User: The target is a cold-shock protein from Pseudomonadaceae.

Target sequence: MDKPYDESPSAPTTGDDTPVVQHQGLVIELDAGQGRGRIETTDGRQLPFHRRDVAGGAFDGLRKGDQVRFAEELGDEGPEARKVERGEV

Starting minibinder: SSRREFRRLLRELREVIREVAAGRASERISNRHLRLAFALNRLARASGGRDAEIVRELVRRYDRARAAN

Expert: All structures and effects on binding described here are computed, reflecting a prediction model's assessment of the interface rather than any measurement.

User: What does p.Leu34Asp + p.Arg66Ala do to the starting binder?

Expert: The calculation strongly disfavors it. Leu34, in the binder's second helix, originally rests against target Leu26 and Gln67, while Arg66, in the third helix, has no consistent partner. The mutant cannot be placed reliably. Burying a charge beside a leucine is a plausible cost, but the two mutations are not separated.

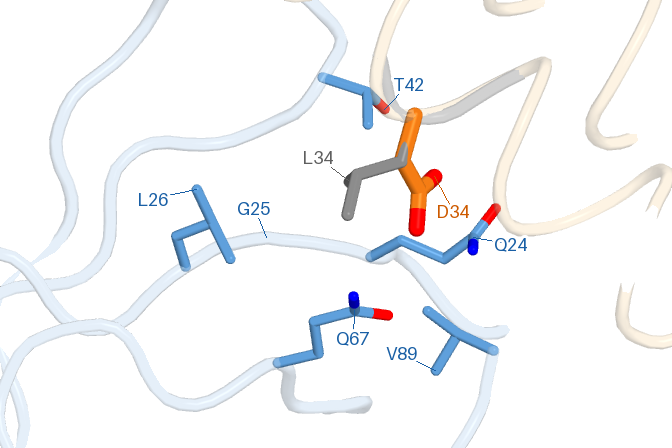
Binder p.Leu34Asp is overlaid on the earlier pose, with the old side chain gray, the new one orange, and target residues including Leu26 and Gln67 blue. Throughout, dashed lines are the polar contacts of just the one model drawn; the text follows the consensus of the predictions, so the two can differ.

User: How about p.Phe38Trp?

Expert: This mutant is disfavored. Phe38, in the binder's second helix, lies against target Leu26, Glu40, Thr41 and Thr42. With tryptophan the binding arrangement becomes uncertain, perhaps because the double ring is too bulky for that patch.

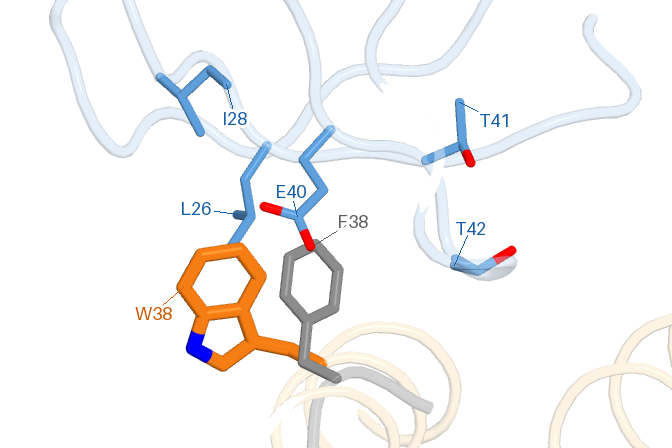
Binder p.Phe38Trp is shown with target Leu26, Glu40 and Thr42.

User: And p.His33Arg?

Expert: It is disfavored too. Binder His33, on the second helix, only grazes target Gln24 and Thr42, yet arginine leaves the model without a dependable complex. Such light contacts do not explain the loss.

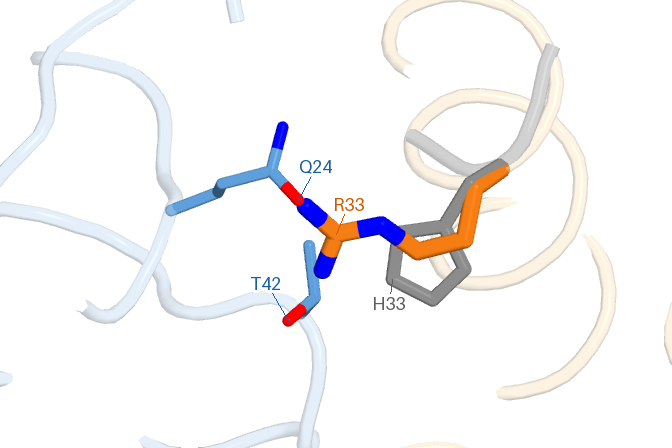
Binder p.His33Arg is overlaid on the earlier pose beside target Gln24 and Thr42.

User: What happens with p.Asn31Tyr?

Expert: The calculation is essentially indifferent. Asn31, in the binder's second helix, brushes target Gln67 and Val89, and tyrosine only brushes Gln67. The ring seems to find little extra surface to cover, and the starting design remains the current lead.

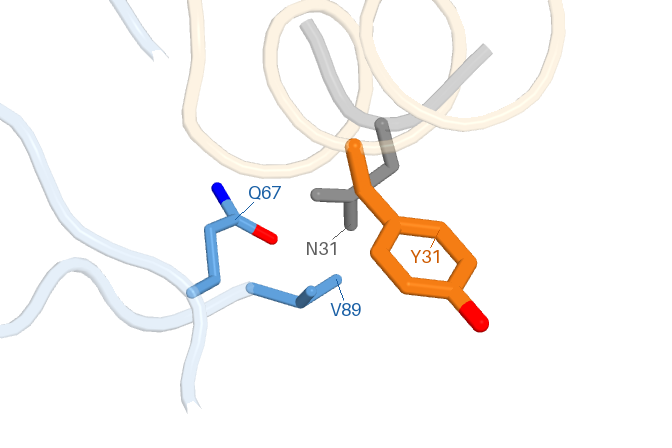
Binder p.Asn31Tyr appears with target Gln67 and Val89.

User: Does p.Asp63Ala change anything?

Expert: Yes, it is disfavored. Asp63, in the binder's third helix, has only faint contact with target Gln22 and His23, but the alanine mutant has no trustworthy placement. A polar group may matter here more than those contacts suggest.

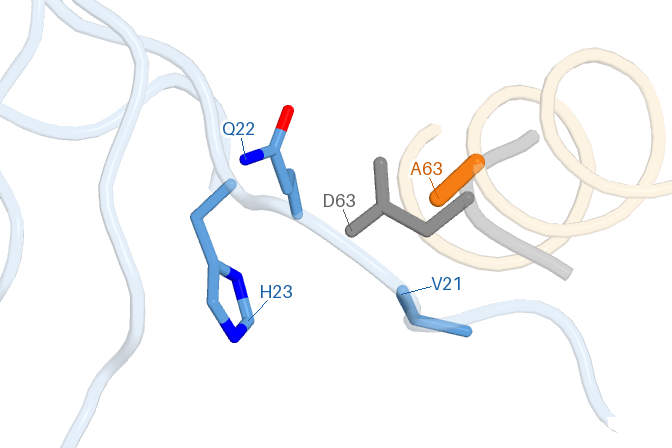
Binder p.Asp63Ala is drawn with target Val21, Gln22 and His23.

User: How does p.Phe38His fare?

Expert: The calculation disfavors it. The binder's phenylalanine covers target Leu26 and the stretch from Glu40 to Thr42, whereas histidine yields no convincing arrangement. Its smaller, more polar ring probably makes a poorer partner for the leucine.

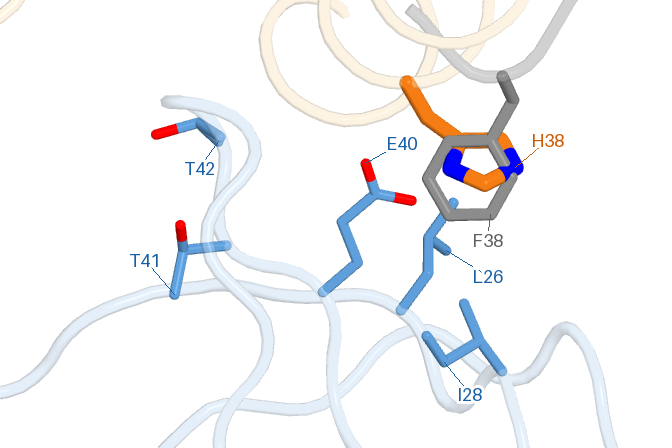
Binder p.Phe38His is shown near target Leu26, Glu40 and Thr42.

User: What about p.Ala37Ile?

Expert: Isoleucine is disfavored. Binder Ala37, in the second helix, sits against target Thr42, and the mutant's position on the target is unresolved. The likely reading is that a methyl group fits where a larger, branched side chain crowds the threonine.

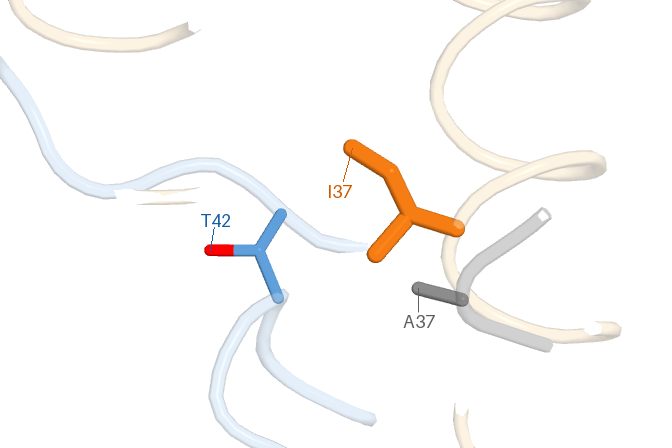
Binder p.Ala37Ile is drawn beside target Thr42.

User: And p.Asn31Phe + p.Ala37Leu?

Expert: That pair is heavily disfavored. Before the change, binder Asn31 skims target Gln67 and Val89 and binder Ala37 meets target Thr42; afterward no reliable complex emerges. Since tyrosine is tolerated at 31 and isoleucine is disfavored at 37, crowding by Leu37 is the likelier cause, though it is not isolated.

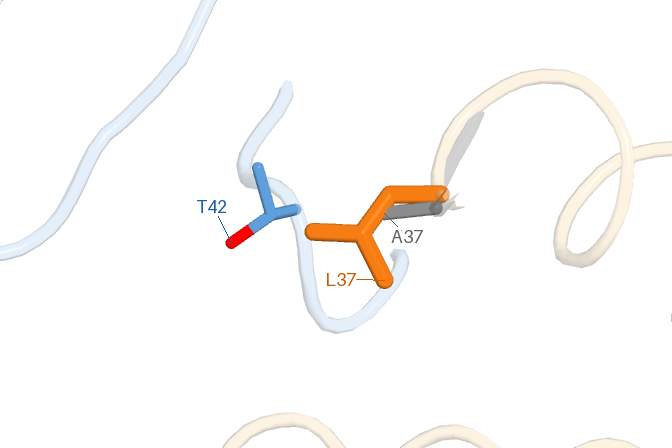
Binder p.Ala37Leu is overlaid on the earlier pose next to target Thr42.

User: What is the call on p.Arg66Trp?

Expert: It is favored by the calculation and becomes the current lead. Binder Arg66 has no lasting contact, whereas tryptophan lies against target Arg69. A broad aromatic face suits arginine's flat, positive group, and the swap may also relieve repulsion between two arginines. Elsewhere, binder Ser30 gains a hydrogen bond to target Gln24.

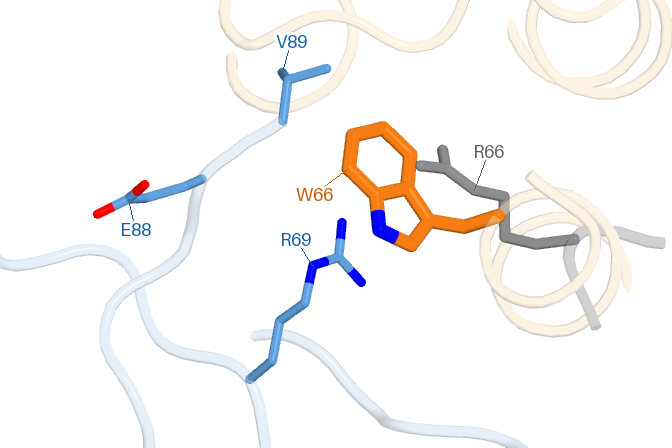
Binder p.Arg66Trp appears with target Arg69, Glu88 and Val89.

User: On that background, what does p.Phe38Met do?

Expert: It comes out about even. Binder Phe38 here contacts target Leu26, Glu40 and Thr42; methionine keeps these and also reaches Gly25 and Thr41. The flexible, nonpolar chain apparently substitutes for the ring without a clear advantage, so the current lead keeps phenylalanine.

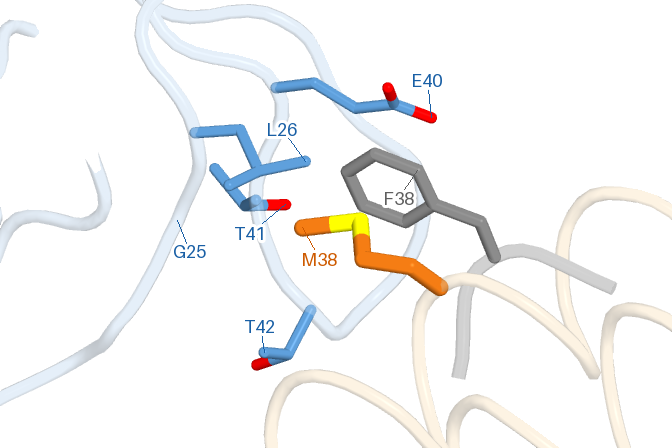
Binder p.Phe38Met is shown with target Gly25, Leu26 and Glu40 through Thr42.

User: How about p.Asn31Leu + p.Tyr62Leu?

Expert: The calculation disfavors this by a wide margin. In the current lead, binder Asn31 hydrogen-bonds to target Gln67, and Tyr62, on the binder's third helix, lightly touches target Gln24. The mutant has no credible pose. Leucine cannot make that hydrogen bond, and losing tyrosine might disturb the binder's own packing, so either could contribute.

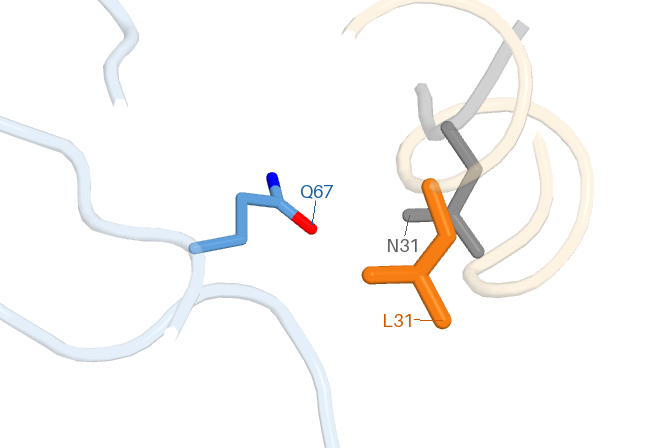
Binder p.Asn31Leu is drawn beside target Gln67.

User: What follows from p.Asp63Thr?

Expert: It is strongly disfavored. Binder Asp63 hydrogen-bonds to target His23 in the current lead, while threonine merely grazes Val21 and Gln22. The binder shifts, and its Arg56 loses contact with target Asp43. Together with the alanine result, this suggests that aspartate helps position the third helix.

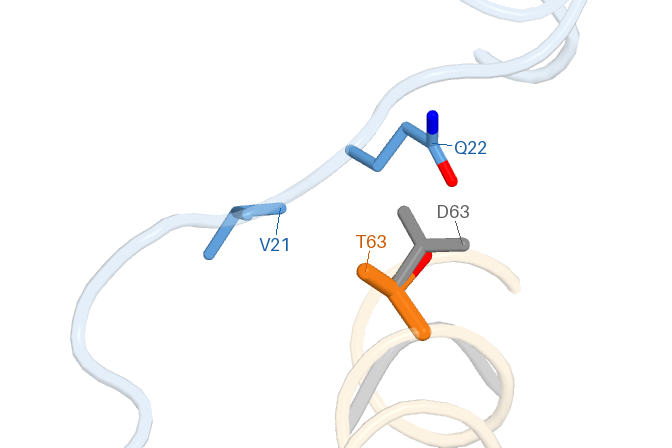
Binder p.Asp63Thr is shown near target Val21 and Gln22, with the old binder overlaid on the new pose.

User: And p.Trp66Leu?

Expert: Leucine is sharply disfavored. Without binder Trp66 against target Arg69, the model cannot settle on a complex. Hydrophobicity alone appears insufficient here, and the large, flat ring is probably what counts.

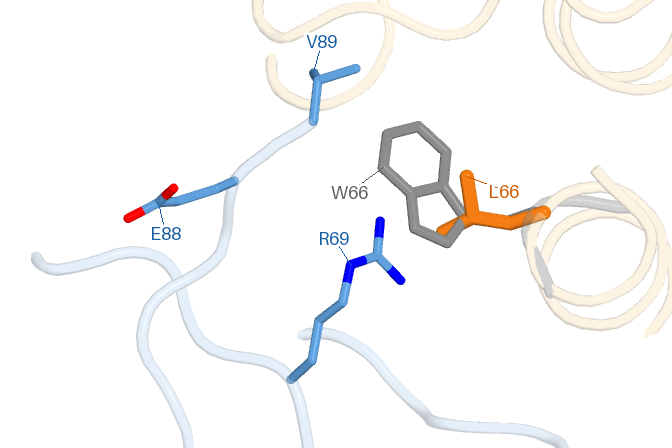
Binder p.Trp66Leu is overlaid on the earlier pose with target Arg69, Glu88 and Val89.

User: How does p.Glu27Ile + p.Asn41His compare?

Expert: It is greatly disfavored. Both positions are in the binder's second helix: Glu27 just reaches target Val89, while Asn41 hydrogen-bonds to the backbone of target Thr42 and rests on Gly44. The mutant's placement is uncertain. Histidine may miss the geometry that backbone bond needs, but a cost from Ile27 cannot be excluded.

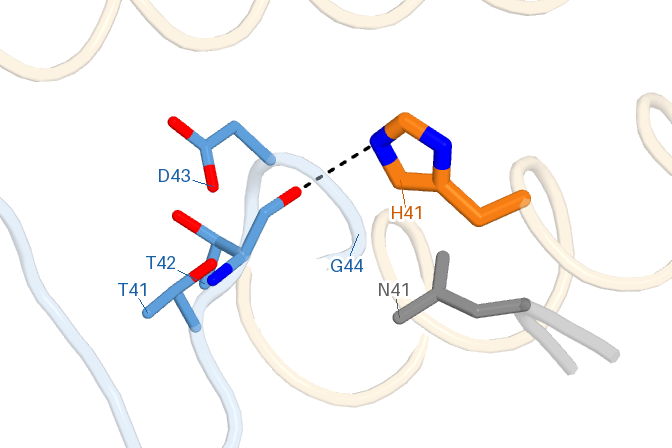
Binder p.Asn41His appears with target Thr41 through Gly44.

User: What about p.Phe38Met + p.Arg64Leu?

Expert: The calculation favors the pair, and both join Trp66 in the current lead. Binder Met38 again adds target Gly25 and Thr41 to the phenylalanine's contacts. On the binder's third helix, Arg64 has no stable partner, while leucine lightly meets target Val21. Methionine alone is neutral, which points to Leu64, by itself or in combination, although its faint nonpolar contact hardly explains the gain.

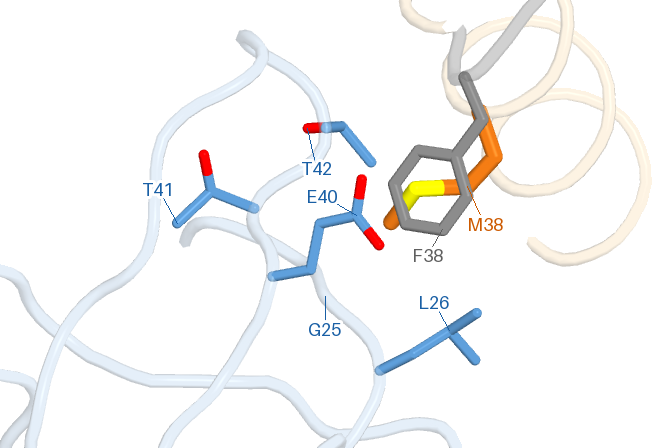
Binder p.Phe38Met is drawn among target Gly25, Leu26, Glu40, Thr41 and Thr42.

User: What does p.His33Phe + p.Glu53Ala give?

Expert: A mutant that the calculation disfavors. Binder Phe33 sits against target Thr42, where histidine only skims Gln24 and Thr42. Position 53, in the binder's third helix, has no persistent target contact with either side chain. The contacts leave the decline unexplained.

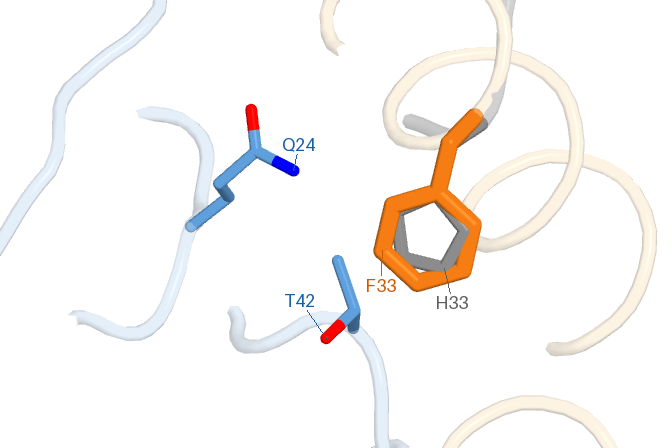
Binder p.His33Phe is shown with target Gln24 and Thr42.

User: And p.Asn31Leu by itself?

Expert: The result is about unchanged, so the current lead keeps asparagine. Either side chain makes only glancing contact with target Gln67, though binder Leu34 loses its contact with target Gln24. This tolerance casts suspicion on p.Tyr62Leu in the earlier pair, with the caveat that the background differs.

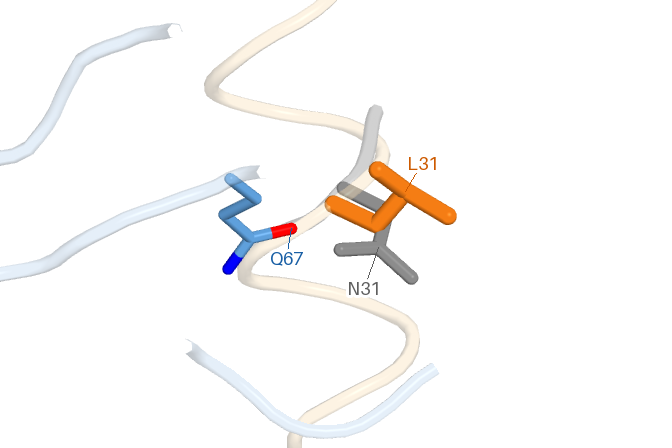
Binder p.Asn31Leu appears next to target Gln67.

User: How does p.Leu34Val fare?

Expert: Valine is favored and enters the current lead. Binder Leu34 contacts target Gln24, Gly25, Leu26 and Gln67; valine trades Gly25 for Thr42 and keeps the rest. Binder Asn31 also settles against target Gln67. A shorter side chain that remains nonpolar may let the helix sit more snugly.

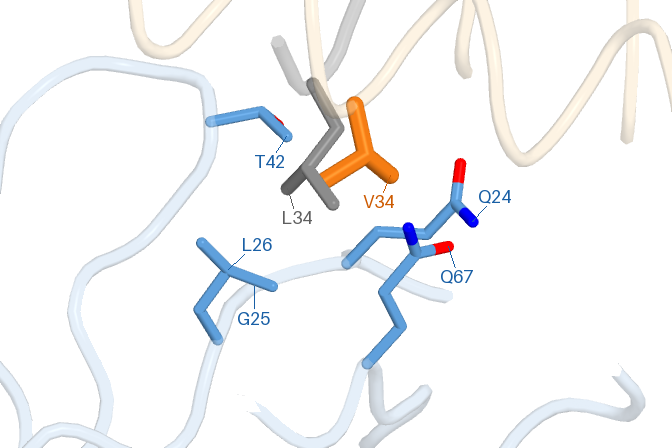
Binder p.Leu34Val is drawn with target Gln24, Gly25, Leu26, Thr42 and Gln67.

User: Which design ranks highest overall?

Expert: The one carrying p.Leu34Val + p.Phe38Met + p.Arg64Leu + p.Arg66Trp. The calculation strongly favors it over the start and predicts its interface with confidence.

Its sequence is: SSRREFRRLLRELREVIREVAAGRASERISNRHVRLAMALNRLARASGGRDAEIVRELVRRYDLAWAAN

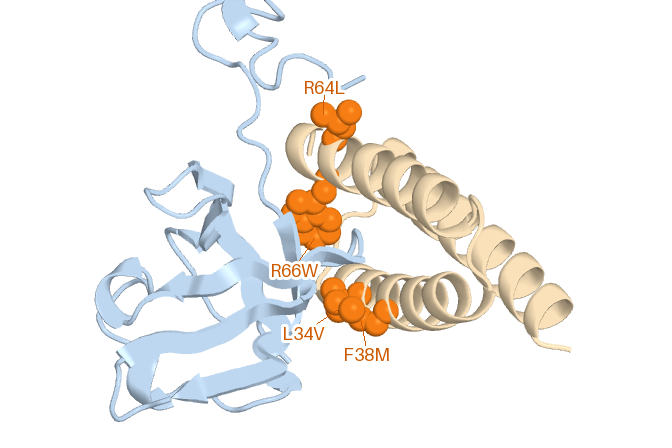
The whole final complex shows the target in pale blue and the binder in pale orange, with side chains that differ from the start as orange spheres.

User: What does this target want from a binder?

Expert: The predictions favor a second helix that lays closely fitted nonpolar side chains over target Leu26 and Thr42: compact valine at 34, small alanine at 37, and methionine or phenylalanine at 38. Polar contacts surround them. Binder Asn41 bonds to the target's Thr42 backbone, binder Ser30 bonds to target Gln24 and Arg69, and binder Arg45 forms a salt bridge with target Glu40, though none of these is tested alone.

On the third helix, they favor tryptophan at 66 against target Arg69, aspartate at 63 near target His23, and leucine at 64 when paired with Met38. Binder Arg56 and Val59 rest on the target loop around Asp43.

Position 31 tolerates tyrosine or leucine without benefit. The calculations argue against extra bulk at 37, tryptophan or histidine at 38, arginine at 33, alanine or threonine at 63, and leucine at 66. On evidence from paired mutations only, they also caution against a negative charge at 34 and against replacing Asn41 or Tyr62.